Minibinder variants against UDP-2,3-diacylglucosamine hydrolase

The target is UDP-2,3-diacylglucosamine hydrolase from Betaproteobacteria; the sequence used may be one domain of it.

Target sequence: MTPAVPRFEELAAPADWRAVDFISDLHLQAEEPATFEAWRRYMERTRADALFILGDLFEVWVGDDCLDDAGGFEARCCEVLRATARRMPVHYLHGNRDFLAGERFLAHCGLRGLHEPTVLAFGPGARQRFVLSHGDLLCLDDVAYQRFRAEARGAAWQARFLAQPLAVRREQARAIRLQSEAKRQQQQAGPGTGGPGATGLDGTTDYDRLDLDTDATRAWLAAARAGTLIHGHTHRPAEHALGPIDGAEPSAPGRRVVLSDWDAAASPPRAEVLRLALRESSAPALERRPAALS

Starting binder, the first parent sequence: MKKTQKEKEEEVKKELLKMFREIVKYAFTDKEKAKEIYEEAKKLVLESGFENPEEPLNIVESFYEFLFGLMLYRILFY

Modelled complex:
């Protein structure tokens, strides 16, 4: 059964916005300092009119009381966020790793919480419409994840989890980081190395490579009267054609644009920003940019 | 200097945290060892003379429940 289309909120871009940036899936953690430094430099240098962080900024967030440690890694990240937020609006929605980043985090950093999903109406007359989401909601074939997401976004689950002492939650975060590192090592090994794990799974309907449901994505776009979904989560940057979308404004073939993950220590390094910008003679355009060139 | 009841309990809580690190160490590679350490942690709580042992016992049980619940759903760790 296809889930009902969720309620959207709209964000009409101010008329003076000429360029906005999208990033996601940075998975910031103290153990990956190269990625932190690539991100910090980008945040200092970007001259976009607004920044949209579409989830998984952090590898894991276990609760806002981590900010009680003013010298901790999370506080250092918030110093970078605060500095950028003084120059431009910075919007943030949750991913599957950082959904416990709450109101104290937002207020401390000066961030604007973004409803998921949101329709960004951009350009002259706000005519170009973009649906913004992390992307995990649309991974419908991952039934176990969808069940978990529904539970973990609930107040009861979060109250139970946050009732654990911070030190205990940090040990659970360590397990998350260990599993993520093991996956990165398998991915760097590549196909044909004979590595264990995902290579024993169904390669043609491989749940380790789950993607967004196309019909549900098209339904979202139609309900939003939008031609483009921008999202992260899958760590497979690409543009996917979706065919015509009934009611899209302007009328255009639908597309799904996937943000890159960040790993500045990878081979090759990954740190990429998606920029939506006005052009003097045409409709706004999306451009992928290395973070270092911003 | 004589330790207070609170100081004695904090020492056991620090030991429990070390045991949680050991549980995490084995969680991916030796689930039976992880469970052994979990049972040892519960036993430590029950044998350590806490004024309210229900509280630290609940912490141990919640840690284990959340850890292995989270790990059963690999997709949390994209």
């Amino acid at each position: 059964m296809t889930p009902a289309v969720p309620r959207f909120e709209e964000l009409a871009a101010p008329a003076d916005w000429r360029a906005v940036d999208f990033i996601s899936d940075l998975h910031l953690q103290a153990e990956e300092p190269a990625t932190f430094e690539a991100w910090r430099r980008y945040m200092e240098r970007t001259r976009a009119d607004a920044l949209f962080i579409l989830g998984d900024l952090f590898e894991v967030w276990v609760g806002d009381d981590c900010l009680d440690d003013a010298g901790g890694f999370e506080a250092r990240c918030c110093e970078v966020l605060r500095a950028t937020a003084r120059r431009m609006p910075v919007h943030y929605l949750h991913g599957n790793r950082d959904f416990l980043a709450g109101e104290r985090f937002l207020a401390h950093c000066g961030l604007r919480g973004l409803h998921e999903p949101t329709v960004l109406a951009f350009g002259p007359g706000a005519r170009q419409r973009f649906v913004l989401s992390h992307g995990d909601l649309l991974c419908l074939d991952d039934v176990a994840y969808q069940r978990f997401r529904a539970e973990a976004r609930g107040a009861a689950w979060q109250a139970r989890f946050l009732a654990q002492p911070l030190a205990v939650r940090r040990e659970q975060a360590r397990a998350i980081r260990l599993q993520s590192e093991a996956k990165r090592q398998q991915q760097q090994a590549g196909p044909g190395t004979g590595g264990p794990g995902a290579t024993g799974l169904d390669g043609t309907t491989d749940y380790d490579r789950l993607d967004l449901d196309t019909d549900a994505t098209r339904a979202w776009l139609a309900a939003a009267r939008a031609g483009t979904l921008i999202h992260g989560h899958t760590h497979r940057p690409a543009e996917h054609a979706l065919g015509p979308i009934d009611g899209a404004e302007p009328s255009a073939p639908g597309r799904r644009v996937v943000l890159s993950d960040w790993d500045a220590a990878a081979s090759p390094p990954r740190a990429e920003v998606l920029r939506l910008a006005l052009r003097e003679s045409s409709a706004p355009a999306l451009e992928r940019r290395p973070a270092a060139l911003s | 200097m004589k330790k207070t009841q609170k100081e004695k309990e904090e020492e056991v809580k620090k030991e429990l945290l070390k045991m949680f690190r050991e549980i995490v160490k084995y969680a991916f590679t030796d689930k039976e060892k992880a469970k052994e350490i979990y049972e040892e942690a519960k036993k430590l709580v029950l044998e350590s003379g806490f004024e309210n042992p229900e509280e630290p016992l609940n912490i141990v049980e919640s840690f284990y429940e959340f850890l292995f619940g989270l790990m059963l759903y690999r997709i949390l760790f994209y």

All structures here are computed models, and every change in binding is a prediction, not a measurement.

1. The first variant carries one edit, G69F, in helix 3 of the binder. If the binder is given G69F, it will likely bind the target better than the parent sequence does. In the parent, G69 has no side chain to offer and makes no steady contact with the target. In the variant, F69 lies against target residues F148, E151 and W157. The probable reason is that a bare spot on the helix now presents a large aromatic surface to two aromatic target residues. There is a small cost elsewhere, as binder F28 loses its contact with target L178. The edit is kept, and the G69F design becomes the parent sequence.

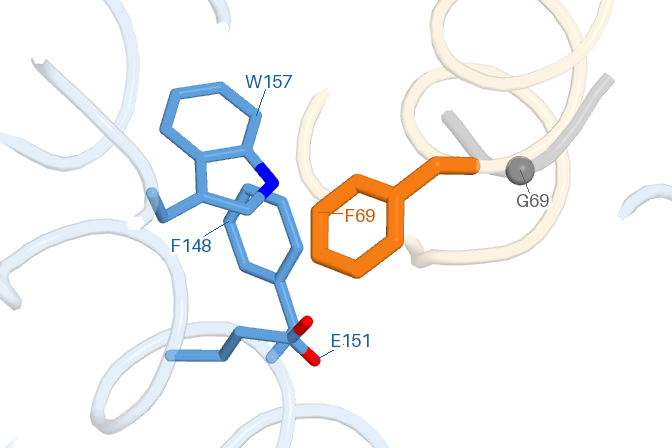
G69F in close-up, with the old residue in gray, the new phenylalanine in orange and target residues F148, E151 and W157 in blue. Throughout, dashed lines are the polar contacts of just the one model drawn; some don't hold up in repeat predictions, and the text doesn't count them.

2. The next variant tests M71L, two positions further along helix 3. The predicted binding outcome for M71L, with the parent sequence as the point of comparison, is a wash. M71 rests on target A175, and L71 rests on the same alanine. Around it, binder F28 regains target L178, and binder I75 picks up G200 and L201, yet these extra contacts bring no clear predicted gain. The likely reason for the tie is that methionine and leucine are both hydrophobic and similar in size, so the exchange changes little. The edit is not carried forward, and the parent sequence still has M71.

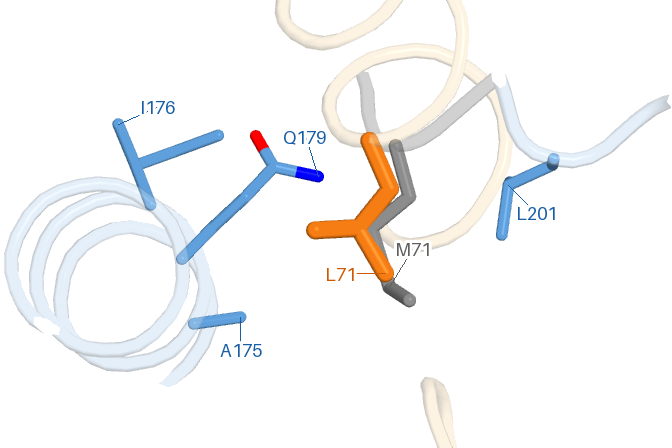
M71L in close-up, with target residues A175, I176, Q179 and L201.

3. This variant combines K31R in helix 2, F63K in helix 3 and L76A in the loop after it. The K31R + F63K + L76A change seems to hurt, with a large predicted loss against the parent sequence. In the parent, K31 has no steady target contact. F63 sits against target V168, E171 and Q172, and its backbone also hydrogen-bonds to Q172. L76 covers I176 and Q179. The model of the variant finds no dependable placement on the target, so there are no new contacts to compare. A plausible contributor is F63K, which puts a charged, flexible chain where an aromatic ring had met V168, but the three edits are not separated here. The parent sequence is unchanged.

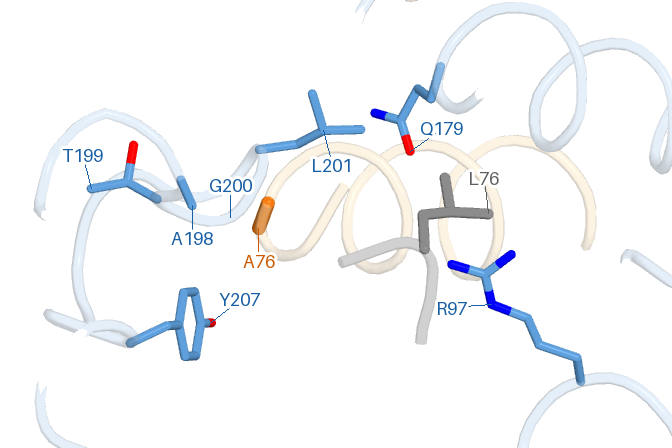
L76A laid onto the parent's pose, with target residues R97, Q179, A198, T199, G200, L201 and Y207.

4. A single edit follows, I75G, near the end of helix 3. The predicted effect of I75G on binding is detrimental, a plain step down from the parent sequence. The backbone of I75 hydrogen-bonds to target R97; in the variant, the backbone of G75 bonds to the neighboring N96 instead. Binder Y78 also gains a backbone hydrogen bond to N96. Hydrogen bonding therefore doesn't account for the loss. A likelier cause is the glycine itself, which removes a hydrophobic side chain and tends to loosen a helix. I75 stays in the parent sequence.

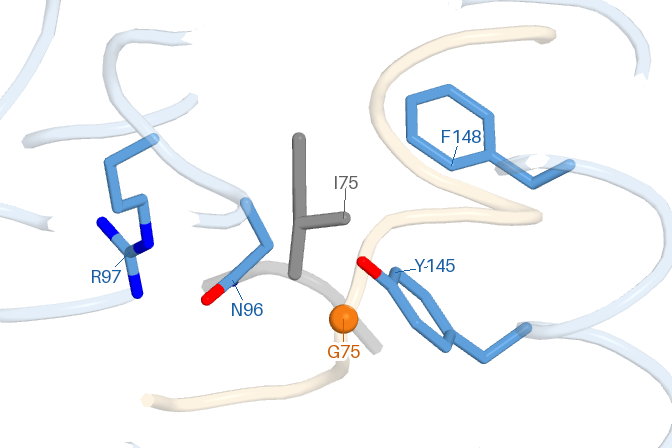
I75G in close-up, with target residues N96, R97, Y145 and F148.

5. Three helix 3 edits are made together: S62K, F66M and R74H. If the binder is given S62K + F66M + R74H, it will likely bind the target worse than the parent sequence does. S62 lightly grazes target Q164 and Q172, and K62 adds a light touch on R160. F66 lies against W157, R160, F161 and Q164, and M66 keeps all of these but Q164. R74 forms a salt bridge with target D142 and rests on Y207; H74 gives up both, hydrogen-bonding to R97 and resting on R97 and I176. Nearby, binder L70 gains I176 and M71 gains Q179, while L72 loses L201. One likely problem is charge, since K62 brings a second positive group close to R160. How the loss divides among the edits is unknown, and the parent sequence stands.

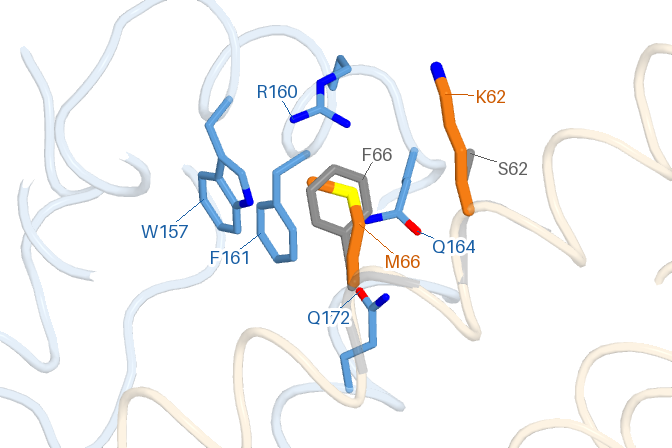
F66M and S62K in close-up, with target residues W157, R160, F161, Q164 and Q172.

6. This variant joins F28M in helix 1 to I59L and I75V in helix 3. The predicted binding outcome for F28M + I59L + I75V, measured against the parent sequence, is a wash. F28 touches target A175 and Q179, and M28 keeps only Q179. I59 meets P165, and L59 reaches V168 as well. V75 loses the backbone hydrogen bond to R97 and only brushes N96, R97 and F99. Binder F77 now makes a backbone hydrogen bond to R97 and M71 gains Q179, while F20 loses E171 and R21 loses R174. All three edits swap one hydrophobic side chain for another, which probably explains why so little changes overall. None is carried forward.

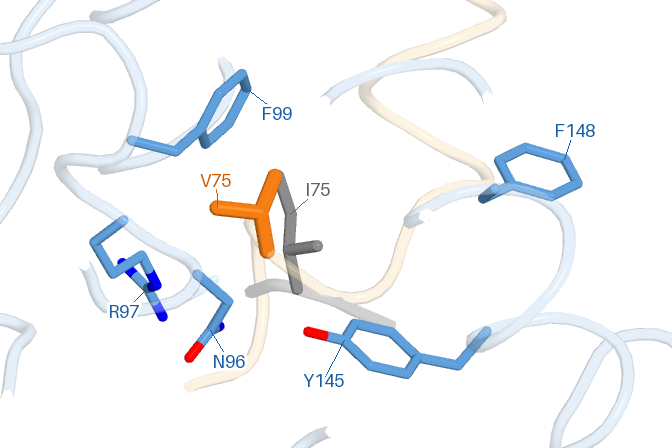
I75V in close-up, with target residues N96, R97, F99, Y145 and F148.

7. L17F in helix 1, F69G in helix 3 and L76V in the following loop are tried together; F69G undoes the edit of the first variant. The L17F + F69G + L76V change seems to hurt, and the predicted loss against the parent sequence is large. In the parent, L17 covers target A167 and V168, F69 covers F148, E151 and W157, and L76 covers I176 and Q179. The variant's model settles on no reliable arrangement, so its contacts can't be read. Loss of the F69 ring probably contributes, because glycine leaves nothing to fill that space, though the other two edits may matter too. The parent sequence keeps L17, F69 and L76.

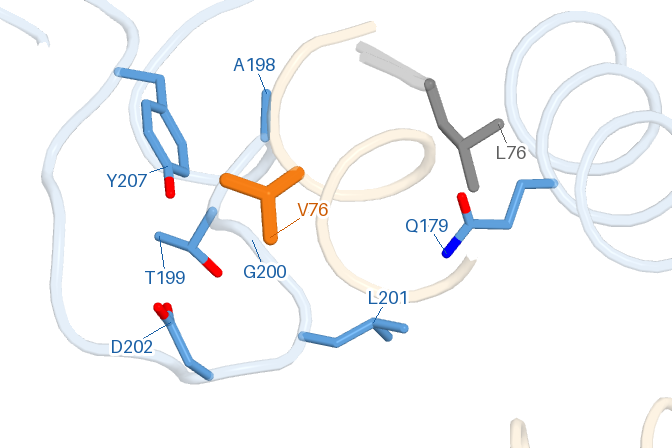
L76V laid onto the parent's pose, with target residues Q179, A198, T199, G200, L201, D202 and Y207.

8. The edits here are F63L, F66L and I75T, all in helix 3. The predicted effect of F63L + F66L + I75T on binding is strongly detrimental relative to the parent sequence. F63 normally contacts target V168, E171 and Q172, with its backbone hydrogen-bonded to Q172. F66 contacts W157, R160, F161 and Q164, and the backbone of I75 bonds to R97. With all three edits, the model gives no trustworthy placement. Leucine is hydrophobic but has no aromatic ring, so the pair of lost rings is a reasonable suspect; I75T adds a polar group and can't be excluded. The parent sequence is retained.

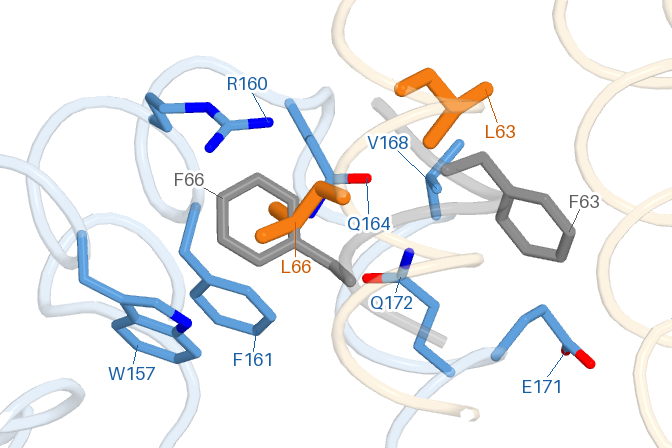
F66L and F63L in close-up, with target residues W157, R160, F161, Q164, V168, E171 and Q172.

9. R21H in helix 1 is combined with M71L and R74Y in helix 3. If the binder is given R21H + M71L + R74Y, it will likely bind the target better than the parent sequence does. R21 has a salt bridge with target E171 but also sits close to the like-charged R174. H21 hydrogen-bonds to both residues and stays in contact with them, and its backbone bonds to R174. L71 keeps A175 and adds a backbone hydrogen bond to Q179. R74 gives up its salt bridge with D142 and its contact with Y207; the side chain of Y74 hydrogen-bonds to the backbone of R97 and lies on R97 and I176. Binder V24 gains E171 and F28 gains L178, while F20 and F63 each lose E171. Easing the repulsion between R21 and R174 may be part of the gain. M71L alone made no difference earlier, but the shares of the other two edits are not isolated. All three are kept, and this design becomes the parent sequence.

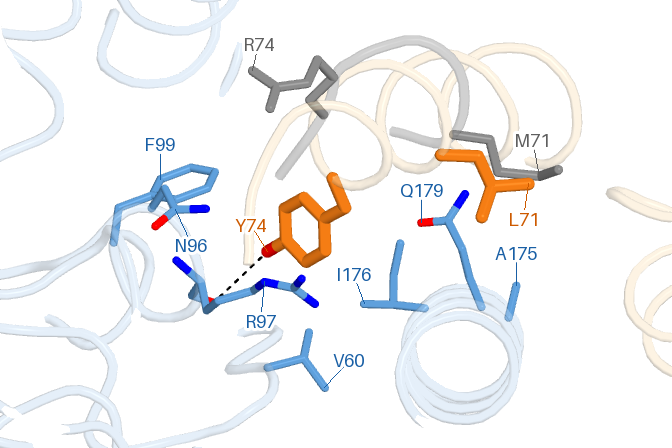
R74Y and M71L in close-up, with target residues V60, N96, R97, F99, A175, I176 and Q179.

10. S62K returns, this time alone. The predicted binding outcome for S62K, with the new parent sequence as the point of comparison, is a large loss. S62 and K62 both make only slight contact with target Q164 and Q172. Elsewhere, binder F28 loses L178, and the side chain of Y74 loses its hydrogen bond to the backbone of R97. These shifts are too modest to explain the size of the drop. The added positive charge in the neighborhood of target R160 is a likely factor. S62 remains in the parent sequence.

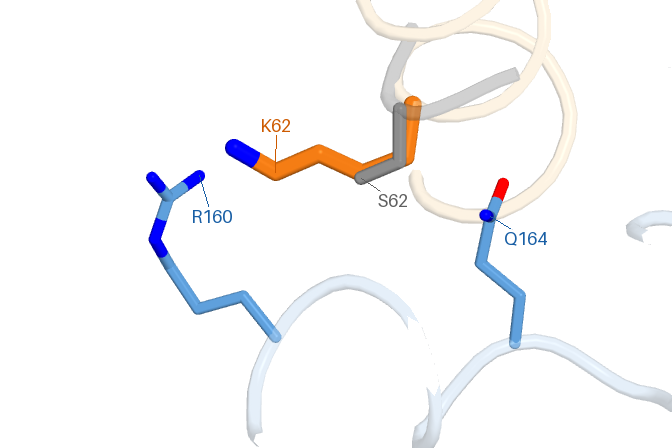
S62K in close-up, with target residues R160 and Q164.

11. V24I in helix 1 is made with F66Y and L72F in helix 3. The V24I + F66Y + L72F change seems to hurt, with a large predicted loss against the parent sequence. V24 touches target E171, R174 and A175, and I24 loses R174. Y66 keeps W157, R160 and F161 and gains a hydrogen bond to R160, but loses Q164. L72 and F72 both rest on F148. Binder S62 gains Q164, while H21 loses its backbone hydrogen bond to R174 and F28 loses L178. Most contacts survive, so they don't explain so large a loss. Crowding is one possibility, since each edit enlarges its side chain. The parent sequence is unchanged.

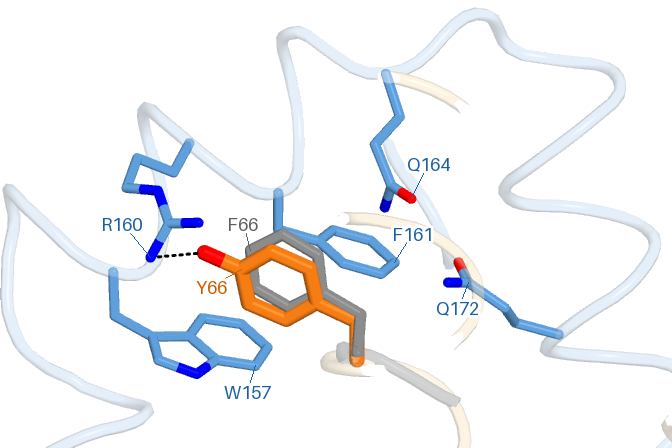
F66Y in close-up, with target residues W157, R160, F161, Q164 and Q172.

12. This variant has F28T in helix 1, L67N in helix 3 and F77W in the loop near the end of the chain. The predicted effect of F28T + L67N + F77W on binding is strongly detrimental compared with the parent sequence. F28 rests on target L178 and Q179, L67 on Q172, and F77 on Y145 and H233. The variant's model offers no position firm enough to interpret. Two of the edits replace hydrophobic side chains with polar ones, which probably weakens the hydrophobic contact, but the role of F77W is unresolved. None of the edits is kept.

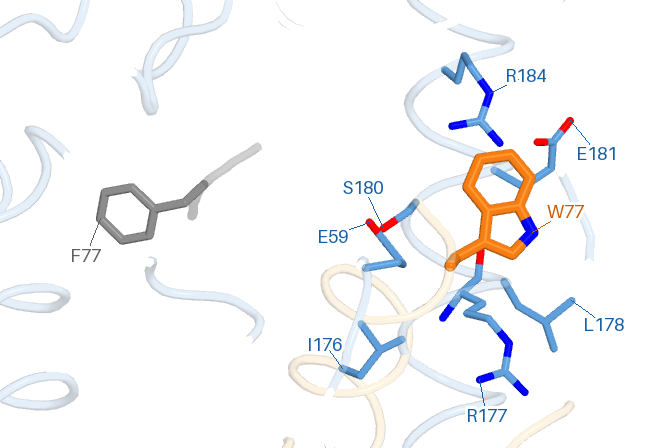
F77W laid onto the parent's pose, with target residues E59, I176, R177, L178, S180, E181 and R184.

13. H21Y in helix 1 joins F69A and L71T in helix 3. If the binder is given H21Y + F69A + L71T, it will likely bind the target much worse than the parent sequence does. H21 hydrogen-bonds to target E171 and R174, F69 covers F148, E151, A152 and W157, and L71 touches A175 with its backbone bonded to Q179. No stable placement emerges for the variant. Alanine is far smaller than phenylalanine, so F69A probably leaves much of that aromatic contact empty; the other edits remain possible contributors. The parent sequence keeps all three original residues.

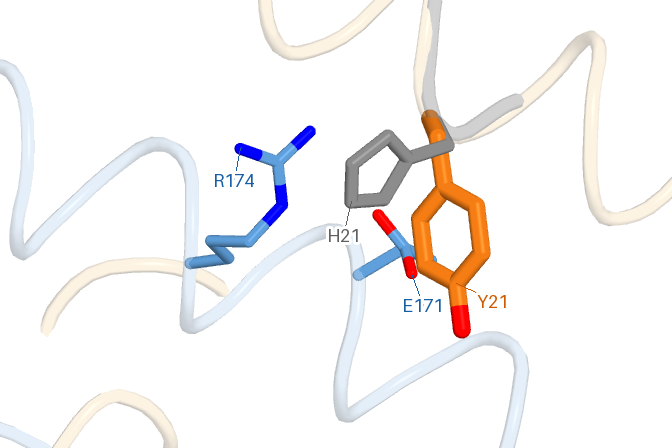
H21Y laid onto the parent's pose, with target residues E171 and R174.

14. V24A and F28Y in helix 1 are combined with S62D in helix 3. The predicted binding outcome for V24A + F28Y + S62D, against the parent sequence, is a gain. A24 keeps target A175 but gives up E171 and R174. Y28 leaves L178, keeps Q179 and reaches A182 and K183. D62 forms a salt bridge with R160, where S62 had only light contacts with Q164 and Q172. Binder F20 and F63 regain E171, and Y73 gains A152; L71 loses A175, and the side chain of Y74 loses its hydrogen bond to the backbone of R97. The new opposite-charge pair at R160 is a likely source of benefit, though the edits are not tested apart. All three are carried forward.

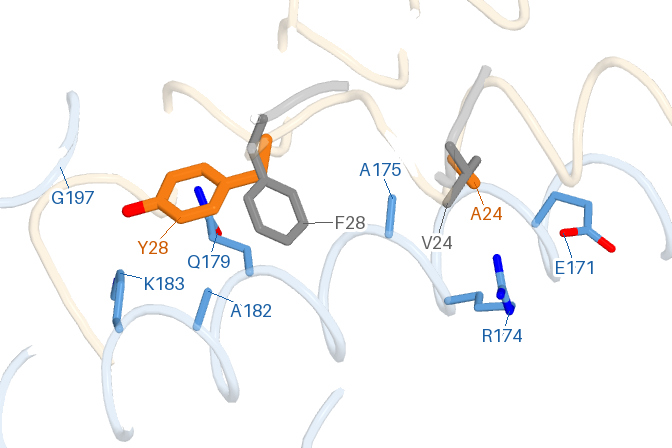
F28Y and V24A in close-up, with target residues E171, R174, A175, Q179, A182, K183 and G197.

The last variant is the overall best. It differs from the starting binder by R21H + V24A + F28Y + S62D + G69F + M71L + R74Y, and its predicted improvement over that start is large.

Final sequence: MKKTQKEKEEEVKKELLKMFHEIAKYAYTDKEKAKEIYEEAKKLVLESGFENPEEPLNIVEDFYEFLFFLLLYYILFY

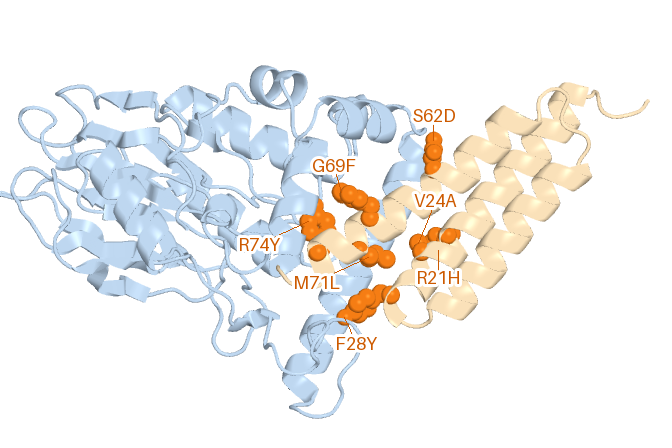
The whole final complex, with the target in pale blue, the binder in pale orange and the side chains that differ from the start as orange spheres.

What this target wants, as far as the predictions show, is a largely hydrophobic and aromatic face on helix 3, supported by helix 1. F69 has the clearest case: adding it alone helps, and both variants that shrink it lose badly, though in company with other edits. The predictions also favor phenylalanine at 63 and 66, against target V168 and the W157/F161 area; every replacement tried there falls in a losing combination, so the evidence is suggestive only. Leucine at 17, 67 and 76 and phenylalanine at 77 have similar, equally indirect support.

Charge matters near target R160. Lysine at 62 is unfavorable even alone, while aspartate appears in a winning combination, so an acidic residue is the better choice there. At 21, histidine suits the mixed pair E171 and R174, and at 74, tyrosine suits R97 and I176, but both arrived with other edits. Position 24 seems to prefer a small side chain. Position 28 accepts tyrosine, and methionine is tolerated there in a neutral combination. At 71, leucine and methionine are interchangeable when tested directly. At 75, a hydrophobic residue is preferred and glycine is best avoided.

In short, the predictions favor keeping the large rings of helix 3, placing negative rather than positive charge beside R160, and avoiding small or polar replacements where the binder's hydrophobic side chains meet the target.